A nanobody against a rhodanese domain-containing protein

The target is a rhodanese domain-containing protein from Campylobacterota.

Target sequence: MKKIIFIMMIGVSLMAQFKTISTSDVEQIVKDGKIAIIDIRRADEFKQYGTIKGSHKLTFFDSKGAYDIQKWMAKFTKIVKTKDTPFVLVCAHANRTKAVGRFLNENGYTNVQELDGGINYGWIDKGKKTVK

Starting nanobody, numbered sequentially along the chain: QVQLQESGGGLVQAGGSLRLSCAASGRTSSIVTMGWFRQAPGKEREFVAAVEFVDRRTYNADSVKGRFTISRDNAKNTVSLQMNSLKPEDTAVYYCAAAHSGRGYNTGYDYWGQGTQVTVSS

Modelled complex:
């Protein structure tokens, strides 16, 4: 039997496609080291701006905006081993991660998160350290 | 293994409209692009329109720009092609296609439907 109160509140936003989490949440994730952070930017962006410590570099869109979901998922599933495994997506400004996160959630990933504002607004602009 | 089934073809007068649909079934979780191609008698098959699922971009061939609109219905794994202001030159067999790769132009398609006939009479 479904909980009526929960259904009525969730009927508007029952299953958010994925969660946007704060800079402080990601700082805690880095500190704990238990949840994968997956940076989907291009290699030139990694070299120029660095990454959040401990991030997996897994480019989704190439410089022309192209992607191959089979090749990307083959690498992604070595990091995120089950559809219930939590992980955090990062890109420059959270536009690419909104697209990819929505797609993953539609395909059964239940614990999809992204950094609010991406690494540029949500990390670097807030004075947080990156590694190269 | 993905199967594609087109529907909505038929005979229509010039200036009229048709809506084609393509339903995908089978192992569809890794399909990220669906599109439409057409082949008129005596011509090579040509690109018409595509939609990419991850970034939700759409593409149209110049010959149908402004007249045809591709759209996706996630709930039904269905892609539709709304064809308005039809011309006799639009007469062709229309094929649905699907791919594991994004970027509708210049991308190889992995699966093809059987085709549906569209005939535009003057």

All structures and binding changes described here are computational predictions, not measurements.

For the S29H variant, binding to the target probably deteriorates. Serine and histidine at this CDR1 position both only graze target F103 and N107, so the contacts do not explain the loss. The starting nanobody remains the template, the best design so far, on which each trial builds.

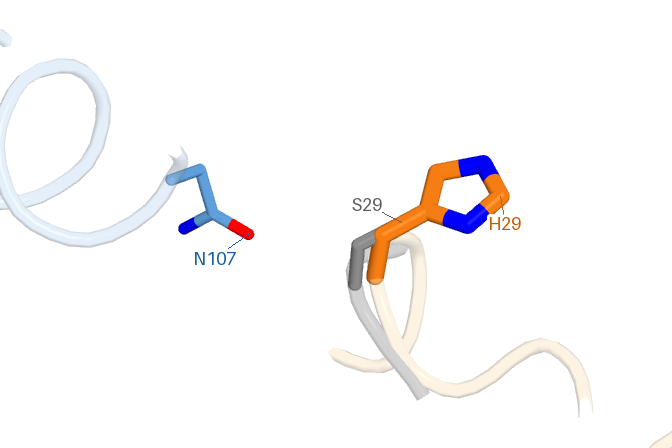
S29H near target N107, with the old side chain gray, the new one orange and the target blue. Throughout, dashed lines are the polar contacts of just the one model drawn; a bond that most other predictions lack is treated as absent in the text.

Following F53M/R56T in CDR2, the binder is predicted to bind much more weakly. Binder F53 has little contact, whereas R56 forms a salt bridge with target E106 and lies against target R102 despite their like charges. Losing that bridge may matter, but the variant cannot be placed reliably, and neither substitution is tested alone.

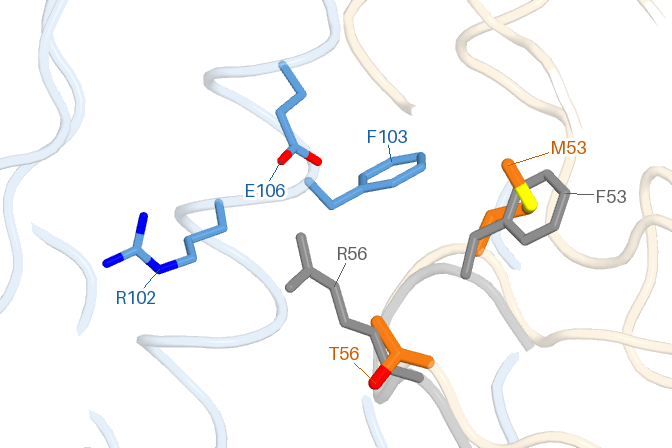
F53M/R56T with target R102, F103 and E106.

The binder is altered by S101T in CDR3, and its predicted grip tightens. Serine only brushes target Y67 and D68, while threonine rests against D68, probably helped by its extra methyl group. This variant becomes the template.

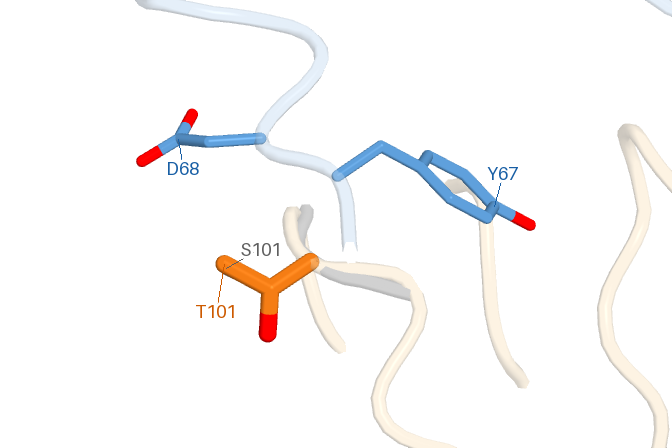
S101T with target Y67 and D68.

For the H100T variant, predicted binding deteriorates sharply. Binder H100, in CDR3, shares a backbone hydrogen bond with target I69 and leans on Q70. Threonine scarcely reaches either, suggesting that the side chain helps position the backbone. A new hydrogen bond from binder E52 to target Y67 does not compensate.

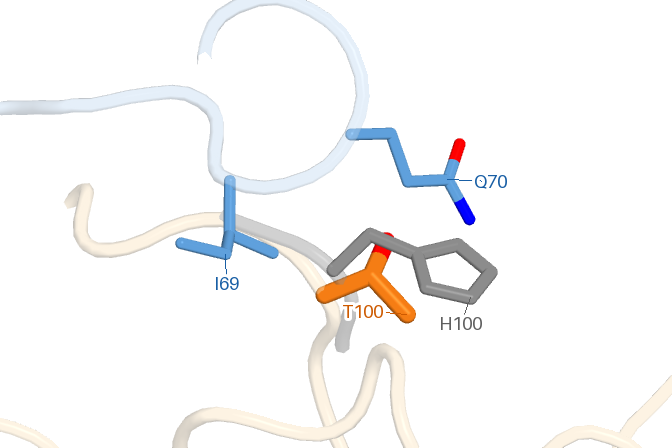
H100T with target I69 and Q70.

Following T101I, the binder is expected to bind far more weakly. Threonine sits against target D68, but the isoleucine variant has no dependable pose. A larger, wholly nonpolar side chain may fit poorly beside that carboxylate.

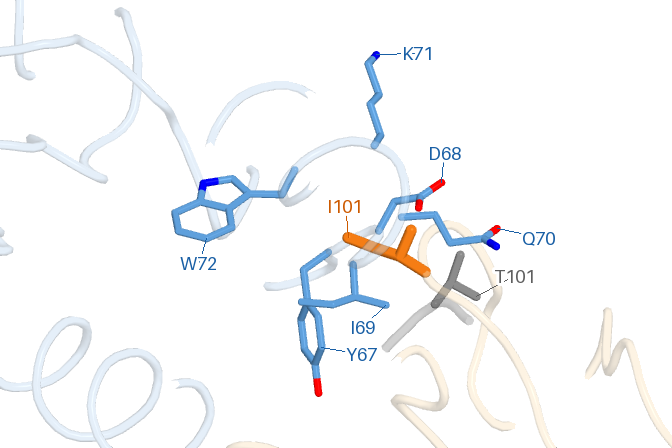
T101I laid onto the template's pose, with target Y67 through W72.

The substitutions S30L/D55L tighten the modelled grip. In CDR1, S30 hardly meets target I69 and Q70, whereas leucine settles against both and M73. In CDR2, D55 skims target Y67 and A99, whereas leucine contacts F61. Binder E52 also gains a hydrogen bond to target Y67. Both leucines plausibly bury nonpolar surface, though their shares are unknown, and both enter the template.

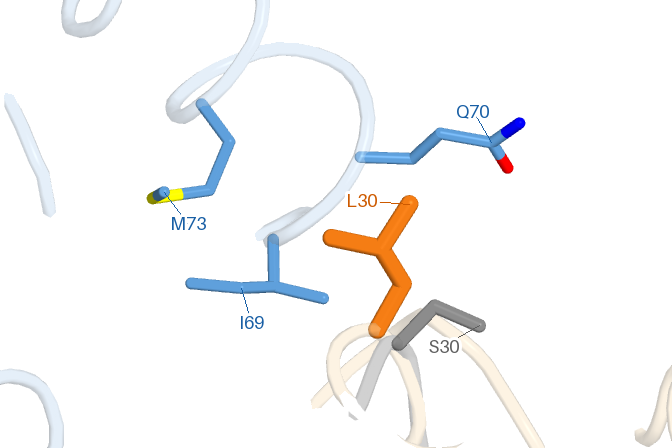
S30L with target I69, Q70 and M73.

For the L55K/R103F variant, binding probably deteriorates greatly. In the template, L55 touches target F61, and R103 in CDR3 touches target A66. The variant yields no trustworthy pose. Adding charge beside F61 or replacing the flexible arginine with a rigid ring could each be responsible.

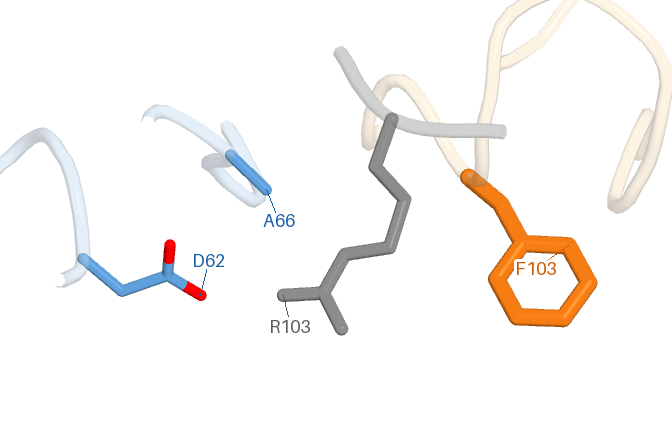
R103F laid onto the template's pose, with target D62 and A66.

Following L55M/H100E/G102L, predicted binding is weaker. Methionine keeps the contact with target F61, and leucine at 102 in CDR3 retains glycine's backbone hydrogen bond to target Y67 while adding packing there. Glutamate keeps the backbone bond to target I69 but loses histidine's packing and, in this template, hydrogen bond with Q70. Binder L30 also leaves target M73, and binder R103 leaves target A66. These losses may together outweigh the added packing.

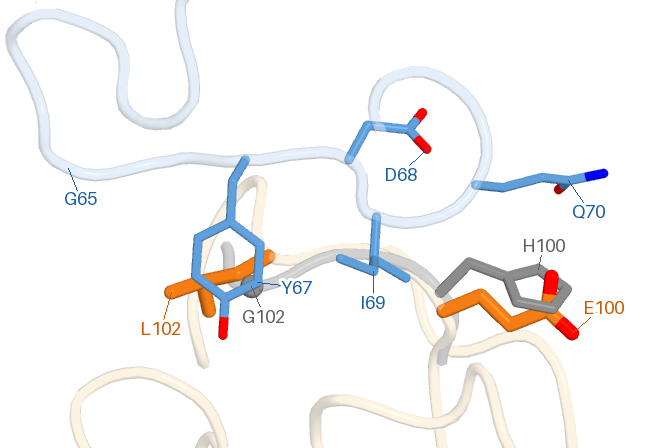
H100E/G102L with target G65 and Y67 through Q70.

The binder is altered by V54N in CDR2, and its predicted grip loosens drastically. Valine nestles among target F60, Y67, A99, V100 and F103, while the asparagine variant finds no reliable placement. This hydrophobic pocket probably cannot repay the cost of stripping water from an amide.

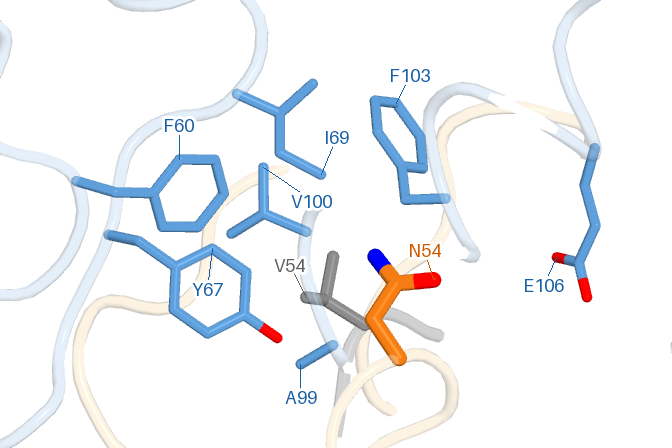
V54N with target residues including F60, Y67, A99, V100 and F103.

For the R57K variant, binding probably persists about unchanged. Neither basic side chain at this CDR2 position holds a steady contact with the target. Binder V54 gains a backbone hydrogen bond to target Y67 without evident benefit, and the template keeps R57.

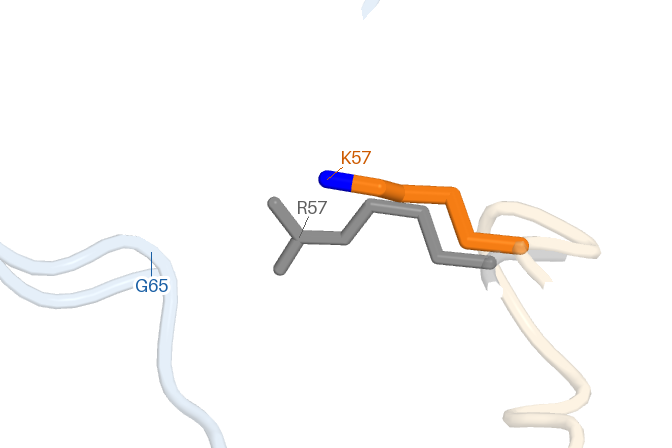
R57K near target G65.

Following L55F/G102D, the binder is predicted to bind more weakly. Phenylalanine extends leucine's contact with target F61 to R96 and A99, and aspartate lies against target Y67 while preserving the backbone bond. However, binder H100 loses its hydrogen bond to target Q70, and binder R103 its contact with target A66. The bulkier residues may gain local contact at the expense of the CDR3 fit.

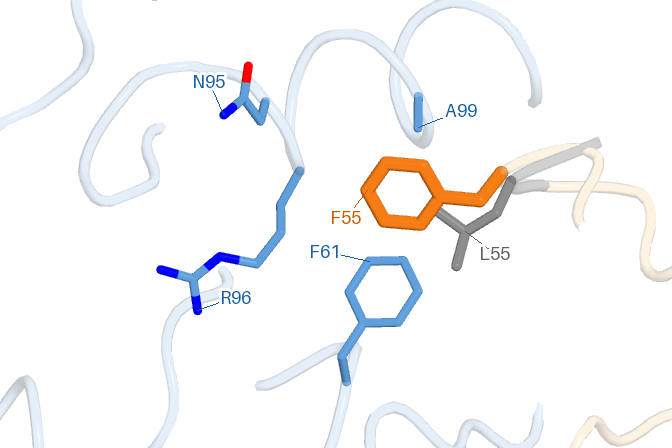
L55F with target F61, N95, R96 and A99.

The substitutions S29H/F53Y leave the modelled grip much as it was. Position 29 stays peripheral, with histidine just brushing target N107. Binder F53 rests on target F103 in this template, whereas tyrosine only grazes F103 and Y67. The contacts do not show why S29H is tolerated here but harmful alone in the starting design. Neither substitution is retained.

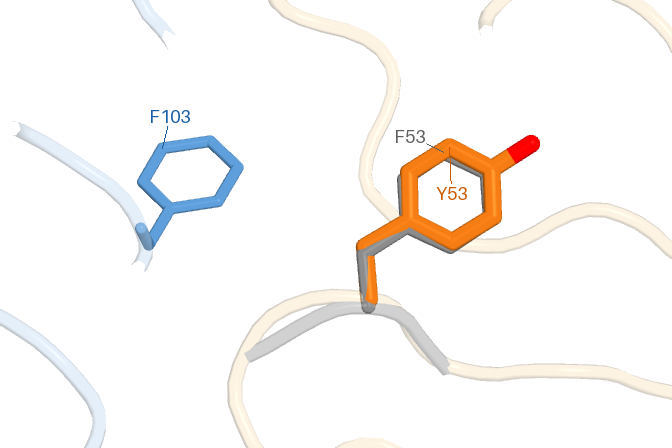
F53Y beside target F103.

For the F53P/V54I/G102F variant, predicted binding falls steeply. Proline gives up most of the contact with target F103. Isoleucine stays in the pocket, trading target V100 for F61 and adding a backbone hydrogen bond to target R102. Phenylalanine keeps the backbone bond to target Y67 and leans on that residue, while binder R103 loses target A66. Proline may distort CDR2 or isoleucine may crowd the pocket, but this trial cannot separate the causes.

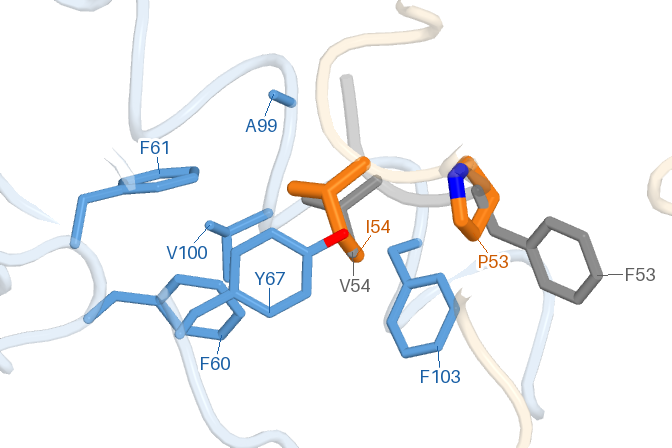
F53P/V54I with target F60, F61, Y67, A99, V100 and F103.

Following L55D/H100N/G102L, the binder is expected to bind much more weakly. Aspartate places a charge against nonpolar target F61 and A99. Asparagine still touches target Q70 but lacks histidine's hydrogen bonds to I69 and Q70, while leucine keeps the backbone bond to target Y67 and adds packing. Binder L30 and R56 part from target M73 and R102 respectively, although binder R57 gains a hydrogen bond to the target G65 backbone. The added charge and lost bonds are both plausible costs.

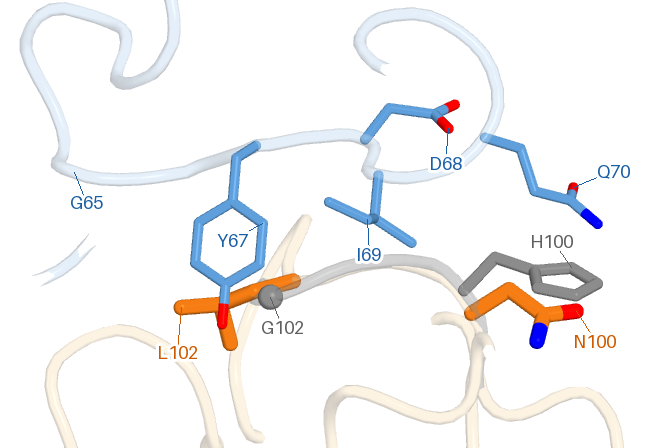
H100N/G102L with target G65 and Y67 through Q70.

The binder is altered by E52D/T107K/D110V, and its predicted grip tightens. The shorter acid in CDR2 preserves glutamate's hydrogen bond and packing with target Y67, while CDR3 positions 107 and 110 have no lasting target contact before or after. Elsewhere, binder framework residue R72 gains a salt bridge to target E106, and binder R103 gains a hydrogen bond to the target K64 backbone and contact with G65. Binder H100 loses its hydrogen bond to target Q70. The benefit may come from an indirect adjustment of the fit, and cannot be assigned to one substitution. All three join the template.

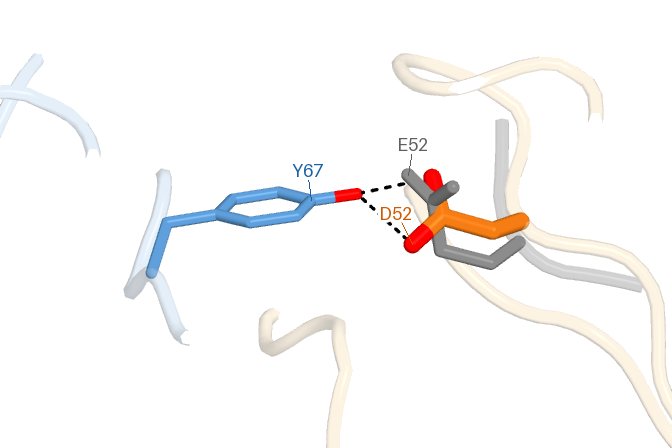
E52D beside target Y67.

For the D52K/G102R variant, binding probably deteriorates severely. Both original residues form hydrogen bonds with target Y67, and the variant has no credible pose. Two long, positive side chains may be hard to accommodate around this tyrosine, though either alone could be the cause.

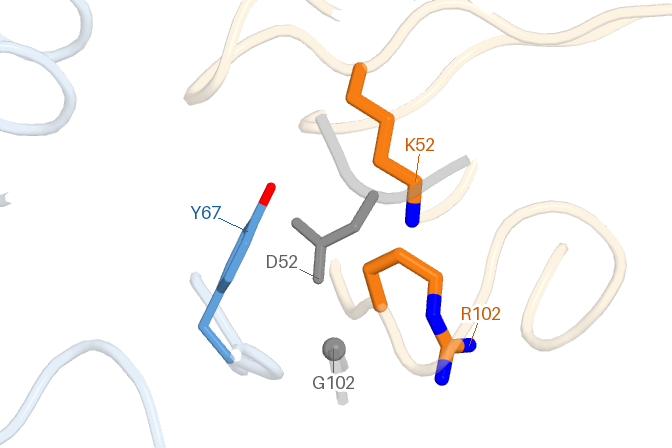
D52K/G102R with target Y67.

Following L55V, the binder is predicted to bind about as strongly as before. Valine contacts target F61 as leucine does, suggesting that a smaller aliphatic group suffices. Binder V54 loses target V100 and binder R72 loses its bridge to target E106, with little apparent cost. The template keeps L55.

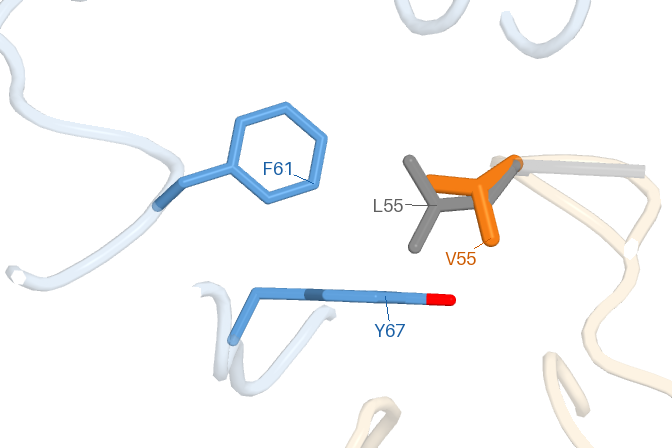
L55V with target F61 and Y67.

The substitution G102F keeps the modelled grip roughly as it was. The backbone bond to target Y67 survives, and the ring adds packing there. Binder R103 exchanges its hydrogen bond to target K64 and contacts with G65 and A66 for a salt bridge to D68, so gains and losses may cancel. This suggests that G102F alone does not account for the F53P/V54I/G102F result. The template keeps glycine.

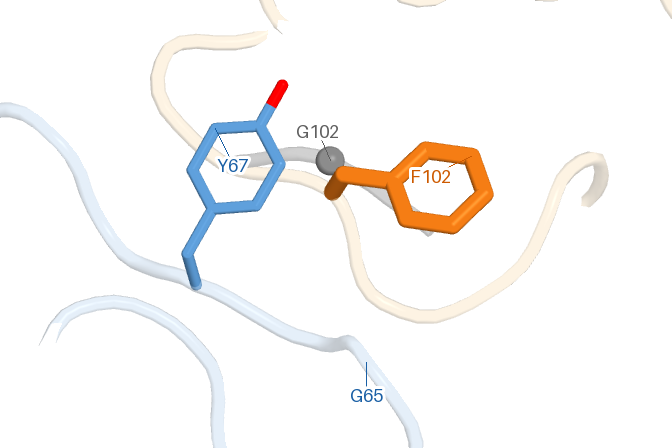
G102F with target G65 and Y67.

The best design overall carries S30L/E52D/D55L/S101T/T107K/D110V. Its interface is modelled with confidence, and it is predicted to bind far better than the starting nanobody.

Final sequence: QVQLQESGGGLVQAGGSLRLSCAASGRTSLIVTMGWFRQAPGKEREFVAAVDFVLRRTYNADSVKGRFTISRDNAKNTVSLQMNSLKPEDTAVYYCAAAHTGRGYNKGYVYWGQGTQVTVSS

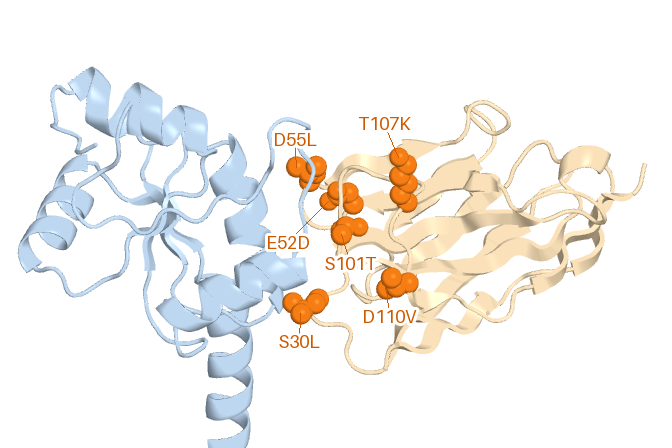
The final complex, with the target pale blue, the binder pale orange and side chains that differ from the start as orange spheres.

Against this target, the predictions favor aliphatic side chains on the nonpolar patches: binder V54 in the pocket of target F60, Y67, A99, V100 and F103, leucine or valine at 55 against target F61, and binder L30 on target I69, Q70 and M73. Binder V32, never varied, covers target Y67, I69 and F103. The favored polar contacts are an acid at binder 52 bonded to target Y67 and binder R56 paired with target E106. In CDR3, H100 and G102 bond to the target backbone at I69 and Y67, T101 fits against target D68, and binder R103 lies along target K64 to A66.

The predictions argue against asparagine at binder 54, threonine at 100 and isoleucine at 101. Less certainly, because they appear only in combinations, they discourage other replacements of binder H100, charge at 55, lysine at 52, proline at 53 and loss of the arginines at 56 and 103. Position 102 can accept a bulky ring, but the extra contact brings no predicted gain.